A binder for this site on the Rhodobacterales arsenate reductase has to cover a patch of valine, methionine and leucine side chains bordered by acidic residues and the exposed backbone of a short loop. Burying the nonpolar surface is favorable, but any polar group stripped of water along the way needs a new partner.

Target sequence: MLIYGLKNCDTCRKAMRSLPDAKLIDVRADGVPVDVMGQAFNTFGDALVNKRSTTWRALTESQRAEDTLELLSEHPALMKRPLIACNDKVFLGWNNEIEADIKALS

Starting minibinder, 73 residues: QSLLERVRRRIEASLRARDFRETERLLWIWYGKLMRRRRAGEATPEEERFLEYIHEADERARRLRAAERRAAQ

Predicted complex (target, then binder):
């Protein structure tokens, strides 16, 4: 089980505490595998982009109009976190429902 | 000479330059384009082979990226 996020992300740390067998992949340092990102985009689409971030607010109108995958490759910090890959499924974010779903896969 | 052969050369050039952001960008864009064609039942044999190349190039890029991170420690 892999958690894609940032090491300084509180939500990622919360998920890691609940999932002791999971490993954190820092997306700025190591990136996201192409098949994982493809599955995440197919599942979540534009919902992958954190439009509340200061990074998003710093973009021009032209940059914001780019394709989601291109935008996320240029600005990894825009990806909502955590992105959790488990048993060929992907989950985005962390809440009680996501926690229960992931633990039921064990 | 073909479009996909030109894309392959750009991906390989970015890997040789250790420009992992550019490599990731090219791989994600072309993976998305070809997967849409496969889901539509329109992927050619050349495009199917290129999807295999994309997975192999992604693994090489991630391995090199991780190795550079270790060397920088």

The complexes of target and binder were modeled, and every outcome was predicted from them, not measured. Each trial was made on the best design so far and compared with it.

Trial 1 was R25Q, in binder helix 2, where the arginine formed a salt bridge with target E70 and lay against S73. Predicted affinity was lower. The glutamine kept only the S73 contact, so the lost charge pair was the likely cost.

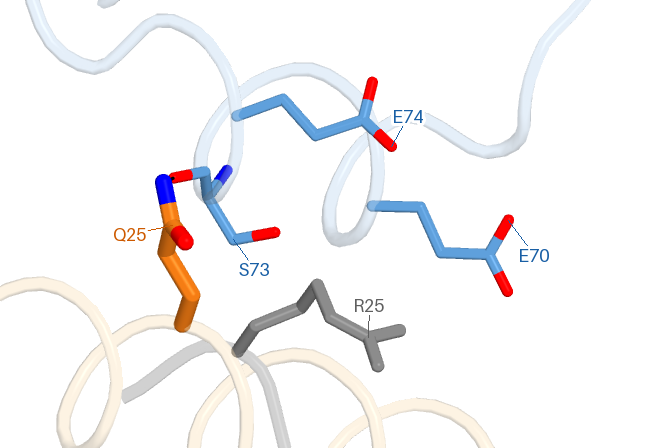
R25Q, with the old side chain in gray, the new one in orange, and target E70, S73 and E74 in blue. Throughout, dashed lines are the polar contacts of just the one model drawn; the text counts only contacts that most of the models share.

Trial 2, D58R, changed a helix 3 aspartate that touched target V34 and hydrogen-bonded to its backbone. The variant was a far poorer predicted binder and could not be docked reliably. A carboxylate can accept a hydrogen bond from a backbone NH at the start of a helix, a role arginine presumably could not fill.

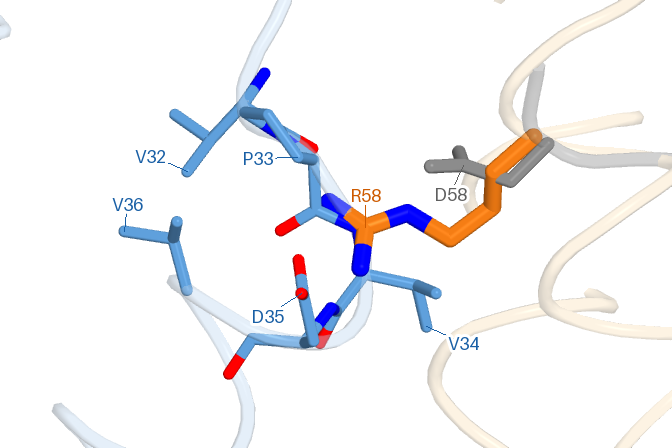
D58R, overlaid on the earlier design's pose, with target V32 through V36.

In trial 3, E24N shortened and neutralized a helix 2 side chain that hydrogen-bonded to the backbone of target V32. This was predicted to impair binding. The asparagine made no lasting contact, binder R62 lost its bonds to target D30 and G31, and binder R65 came away from D30. The glutamate may have helped align its neighbors with the loop.

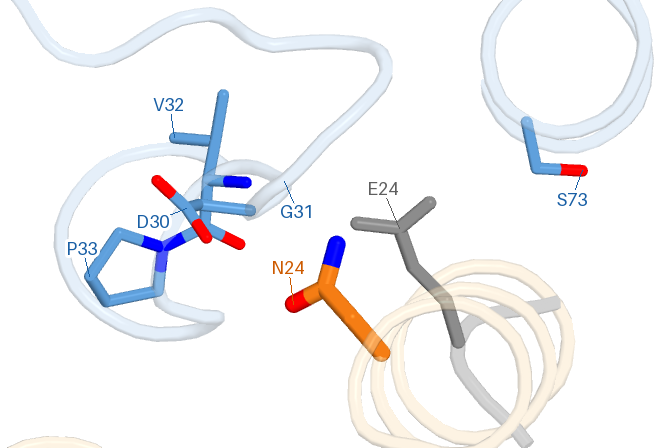
E24N beside target D30 through P33 and S73.

Trial 4 tried D58I, putting a branched hydrocarbon in place of the aspartate bonded to target V34. It was far inferior by the score, and the model gave no dependable placement. Isoleucine might suit a neighboring valine, but apparently could not make up for the backbone hydrogen bond.

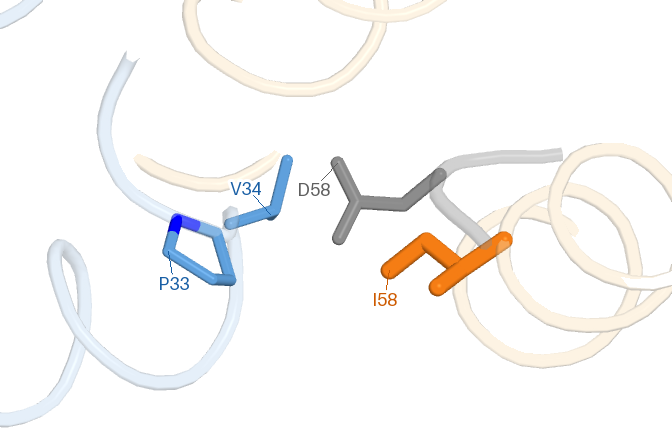
D58I with target P33 and V34.

Trial 5, D58F, swapped the same partner of target V34 for an aromatic ring. Predicted affinity was much lower. The binding mode became uncertain, plausibly because the ring added bulk while removing the acceptor.

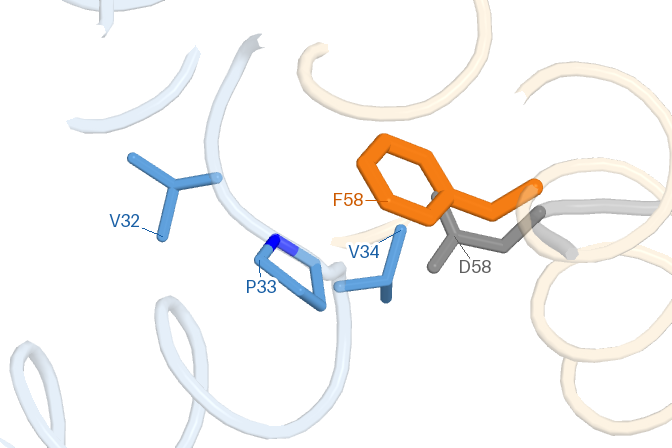
D58F next to target V32, P33 and V34.

Trial 6 was W28T, at a helix 2 tryptophan that lay across target V32, V34, M37, L69, L72 and S73. The mutation was expected to hurt badly. No convincing complex emerged, and threonine was probably too small to cover this nonpolar patch.

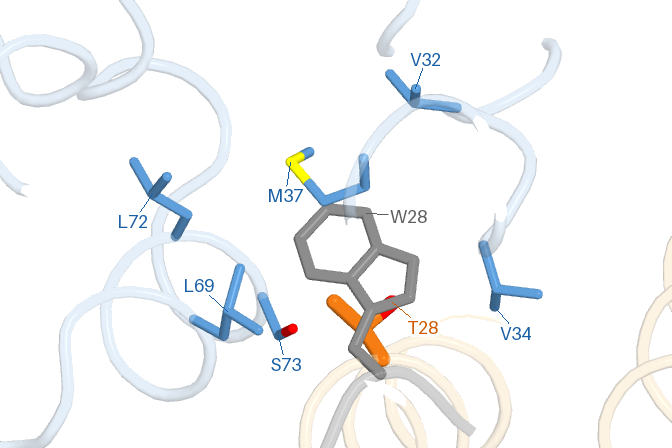
W28T among target V32, V34, M37, L69, L72 and S73.

In trial 7, R65N replaced a helix 3 arginine that hydrogen-bonded to the backbone of target R28 and A29 and rested on D30. This gave a far poorer predicted binder, with no settled orientation. Asparagine likely lacked the reach to donate to those carbonyls, and offered no charge to complement D30.

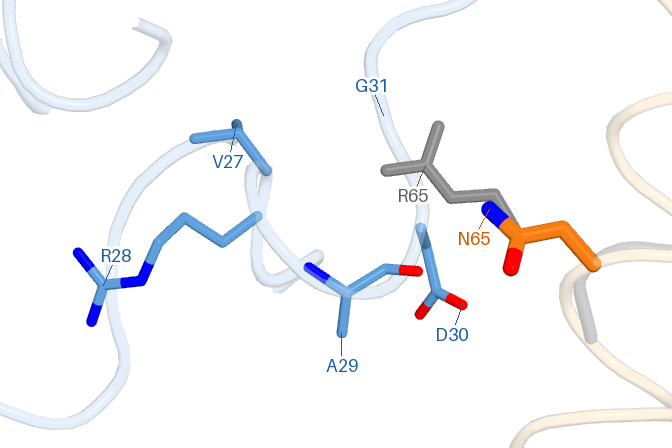
R65N, superimposed on the earlier design's pose, with target V27 through G31.

Trial 8, R65K, put another cation in place of the arginine bonded to target R28 and A29. Predicted affinity was lower, and the docking was again unreliable. The smaller penalty than with asparagine suggested that charge and length helped, but could not replace the guanidinium group's spread of donors.

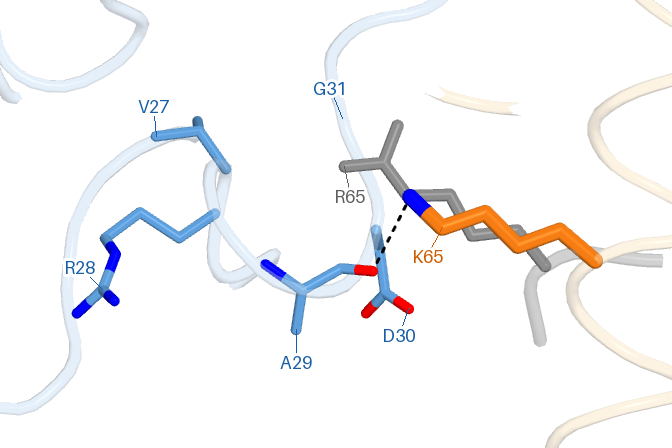
R65K near target R28, A29 and D30.

Trial 9 was R21D, at a helix 2 arginine that only grazed target S73 and P76. It was predicted to impair binding severely, and the binder's position could not be established. Such light contacts did not explain the size of the effect, though repulsion from nearby target E74 was one possibility.

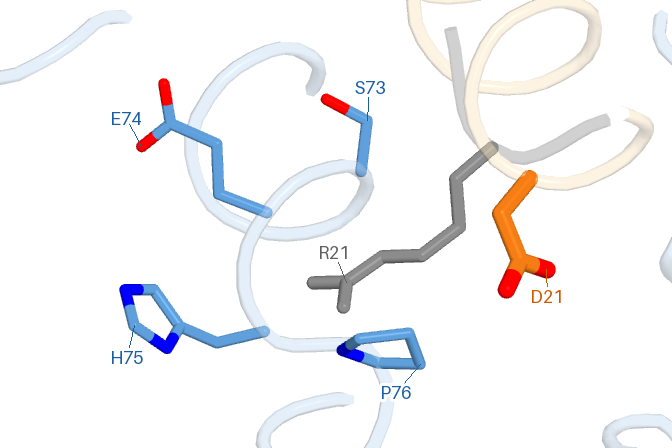
R21D with target S73 through P76.

In trial 10, R39K altered a helix 2 residue that just brushed target N42. Predicted affinity was about the same. The lysine hydrogen-bonded to N42, perhaps gaining little over a bond to water, and the mutation was not kept.

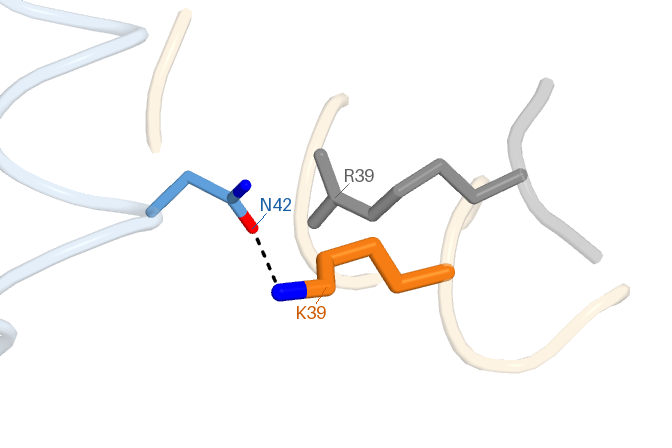
R39K and target N42.

Trial 11, D58W, put the largest side chain where aspartate had bonded to the backbone of target V34. The variant was inferior by the score. The indole lay against target V32, P33 and V34, but the hydrogen bond was gone, and binder R62 lost its hold on target D30, G31 and P33. The broader packing may explain why this cost less than the other replacements here.

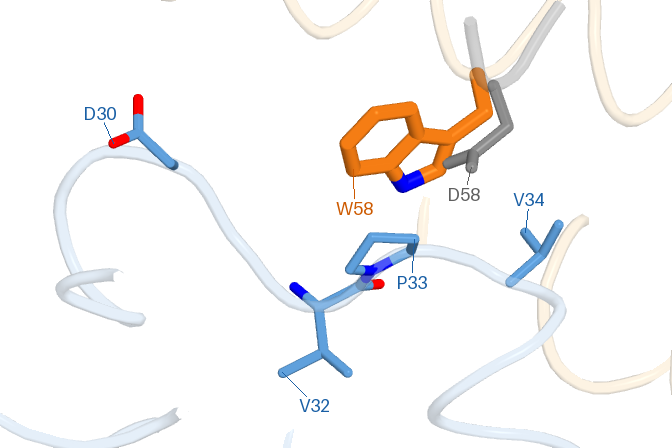
D58W alongside target D30, V32, P33 and V34.

Trial 12 tried W28K, at the tryptophan covering the patch around target V34, M37 and L69. Predicted affinity was far lower, with no trustworthy arrangement of the chains. Lysine lacks a broad ring face, and its charge would probably be costly to bury there.

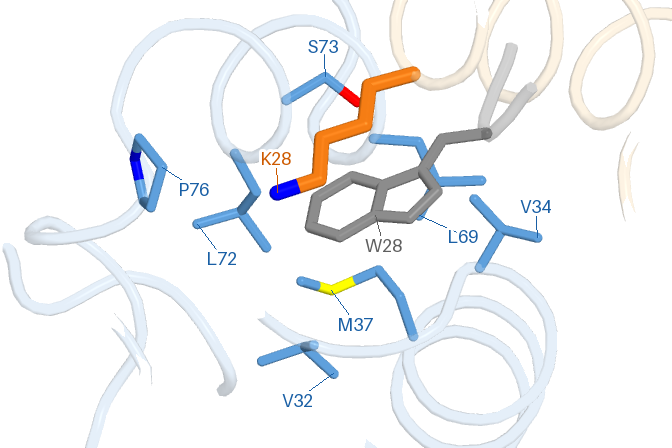
W28K with target V32, V34, M37, L69, L72 and S73.

In trial 13, R62H changed a helix 3 arginine that hydrogen-bonded to the backbone of target D30 and G31 and leaned on P33. The variant was a comparable predicted binder and was not carried forward. Histidine kept the D30 bond and P33 contact, and new packing against target V32 may have offset the lost G31 bond.

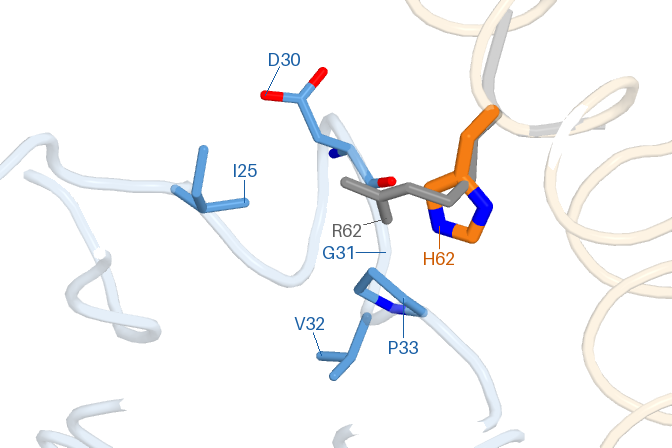
R62H beside target I25 and D30 through P33.

Trial 14, R65Q, substituted a neutral amide for the arginine that reached the backbone of target R28 and A29. It was expected to hurt greatly, and the modeled complex was poorly defined. Glutamine fared much like the shorter asparagine, consistent with a need for both positive charge and reach.

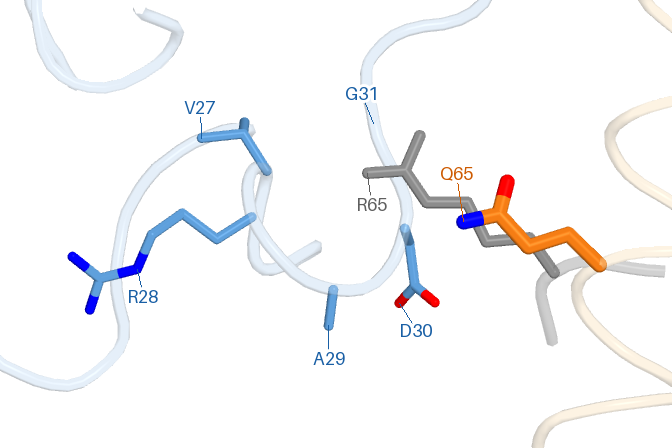
R65Q with target V27 through G31.

Trial 15 was R21N, at the arginine skimming target S73 and P76. Predicted affinity was lower. The asparagine found no consistent partner, and binder R62 lost its bond to target G31. A neutral residue falling between arginine and aspartate suggested an electrostatic preference near the target's acidic helix.

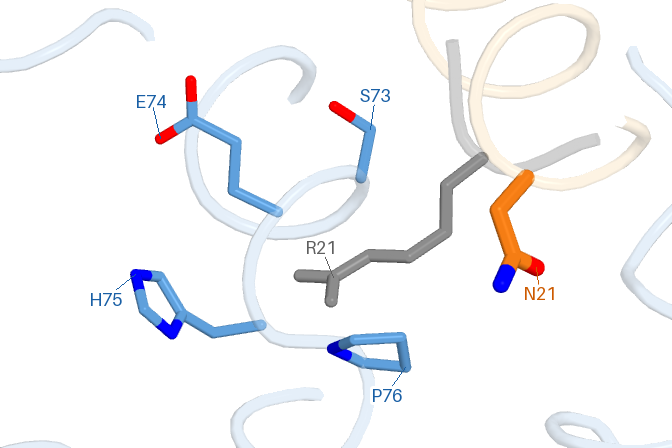
R21N near target S73, E74, H75 and P76.

In trial 16, W28Y exchanged the indole spanning target V32, V34, M37, L69, L72 and S73 for a phenol. This was predicted to improve binding, and the variant replaced the starting sequence as the best design so far. Tyrosine still covered V34, M37 and S73, and it hydrogen-bonded to the V32 backbone. Unlike threonine or lysine, it apparently preserved enough aromatic packing while satisfying a polar group at the patch's edge.

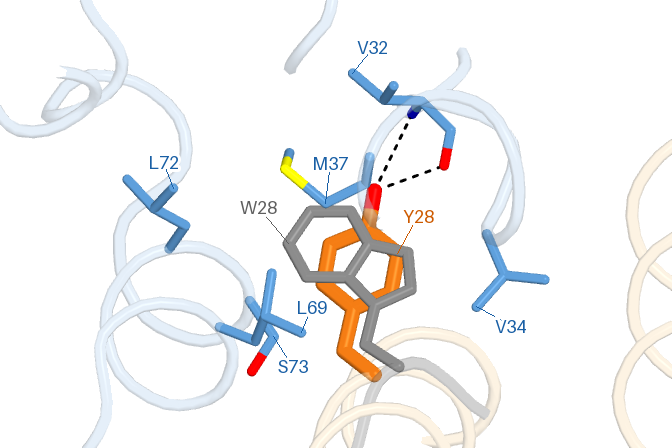
W28Y amid target V32, V34, M37, L69, L72 and S73.

Trial 17 added W30E to the W28Y design, at a helix 2 position with no persistent target contact. Predicted affinity was essentially unchanged, and the mutation was left out. The glutamate did not engage the target either, so the position probably lay outside the interface.

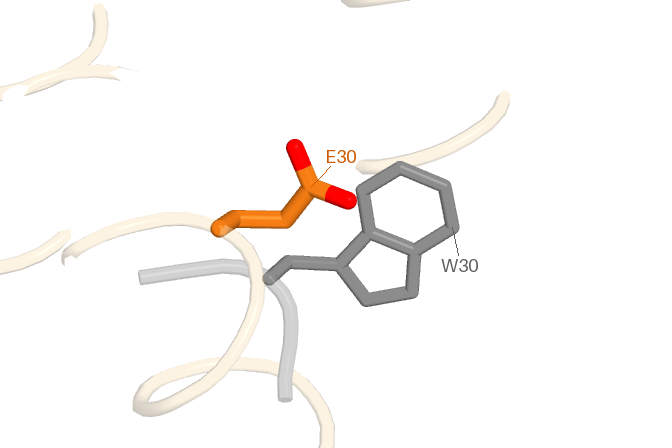
W30E, with no target residue close enough to be drawn.

Trial 18 added G32D to the W28Y design, at a helix 2 glycine that scarcely reached target L69. The result was a far better predicted binder and became the best design so far. The aspartate nestled against target F41 and L69, while binder R25 lost its contact with target S73. Filling a gap or steadying the helix by replacing glycine may have contributed, but the contacts did not show why a carboxylate should suit such nonpolar neighbors.

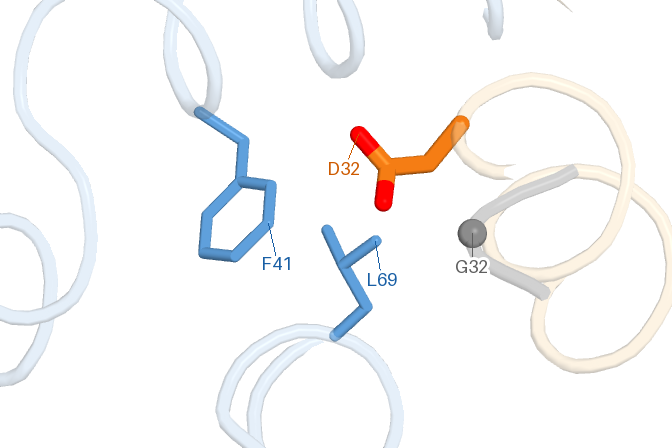
G32D with target F41 and L69.

The best design overall was W28Y+G32D, far superior to the start by the score and with a confidently predicted interface.

Final sequence: QSLLERVRRRIEASLRARDFRETERLLYIWYDKLMRRRRAGEATPEEERFLEYIHEADERARRLRAAERRAAQ

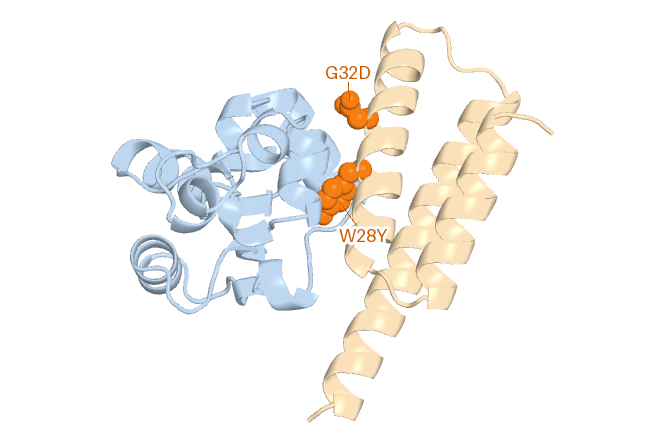
The final complex, with the target in pale blue, the binder in pale orange, and the W28Y+G32D side chains as orange spheres.

On binder helix 2, the predictions favored an aromatic ring at position 28 over the target's nonpolar patch, preferably a tyrosine that could also bond to the loop backbone. They strongly preferred aspartate to glycine at 32, though nothing else was tried there. Around that core, they favored binder E24 reaching the target loop, and arginines at 21 and 25 facing target E74 and E70.

On binder helix 3, they favored side chains that satisfied exposed target backbone: the small acceptor D58 for target V34, the long cationic donor R65 for target R28 and A29, and arginine or histidine at 62. Binder positions 30 and 39 each tolerated the one change tried. The changes to avoid, by these predictions, were bulky or nonpolar residues at 58, loss of the ring at 28, a short amide at 24, loss of positive charge at 21 or 25, and replacement of R65, even by lysine.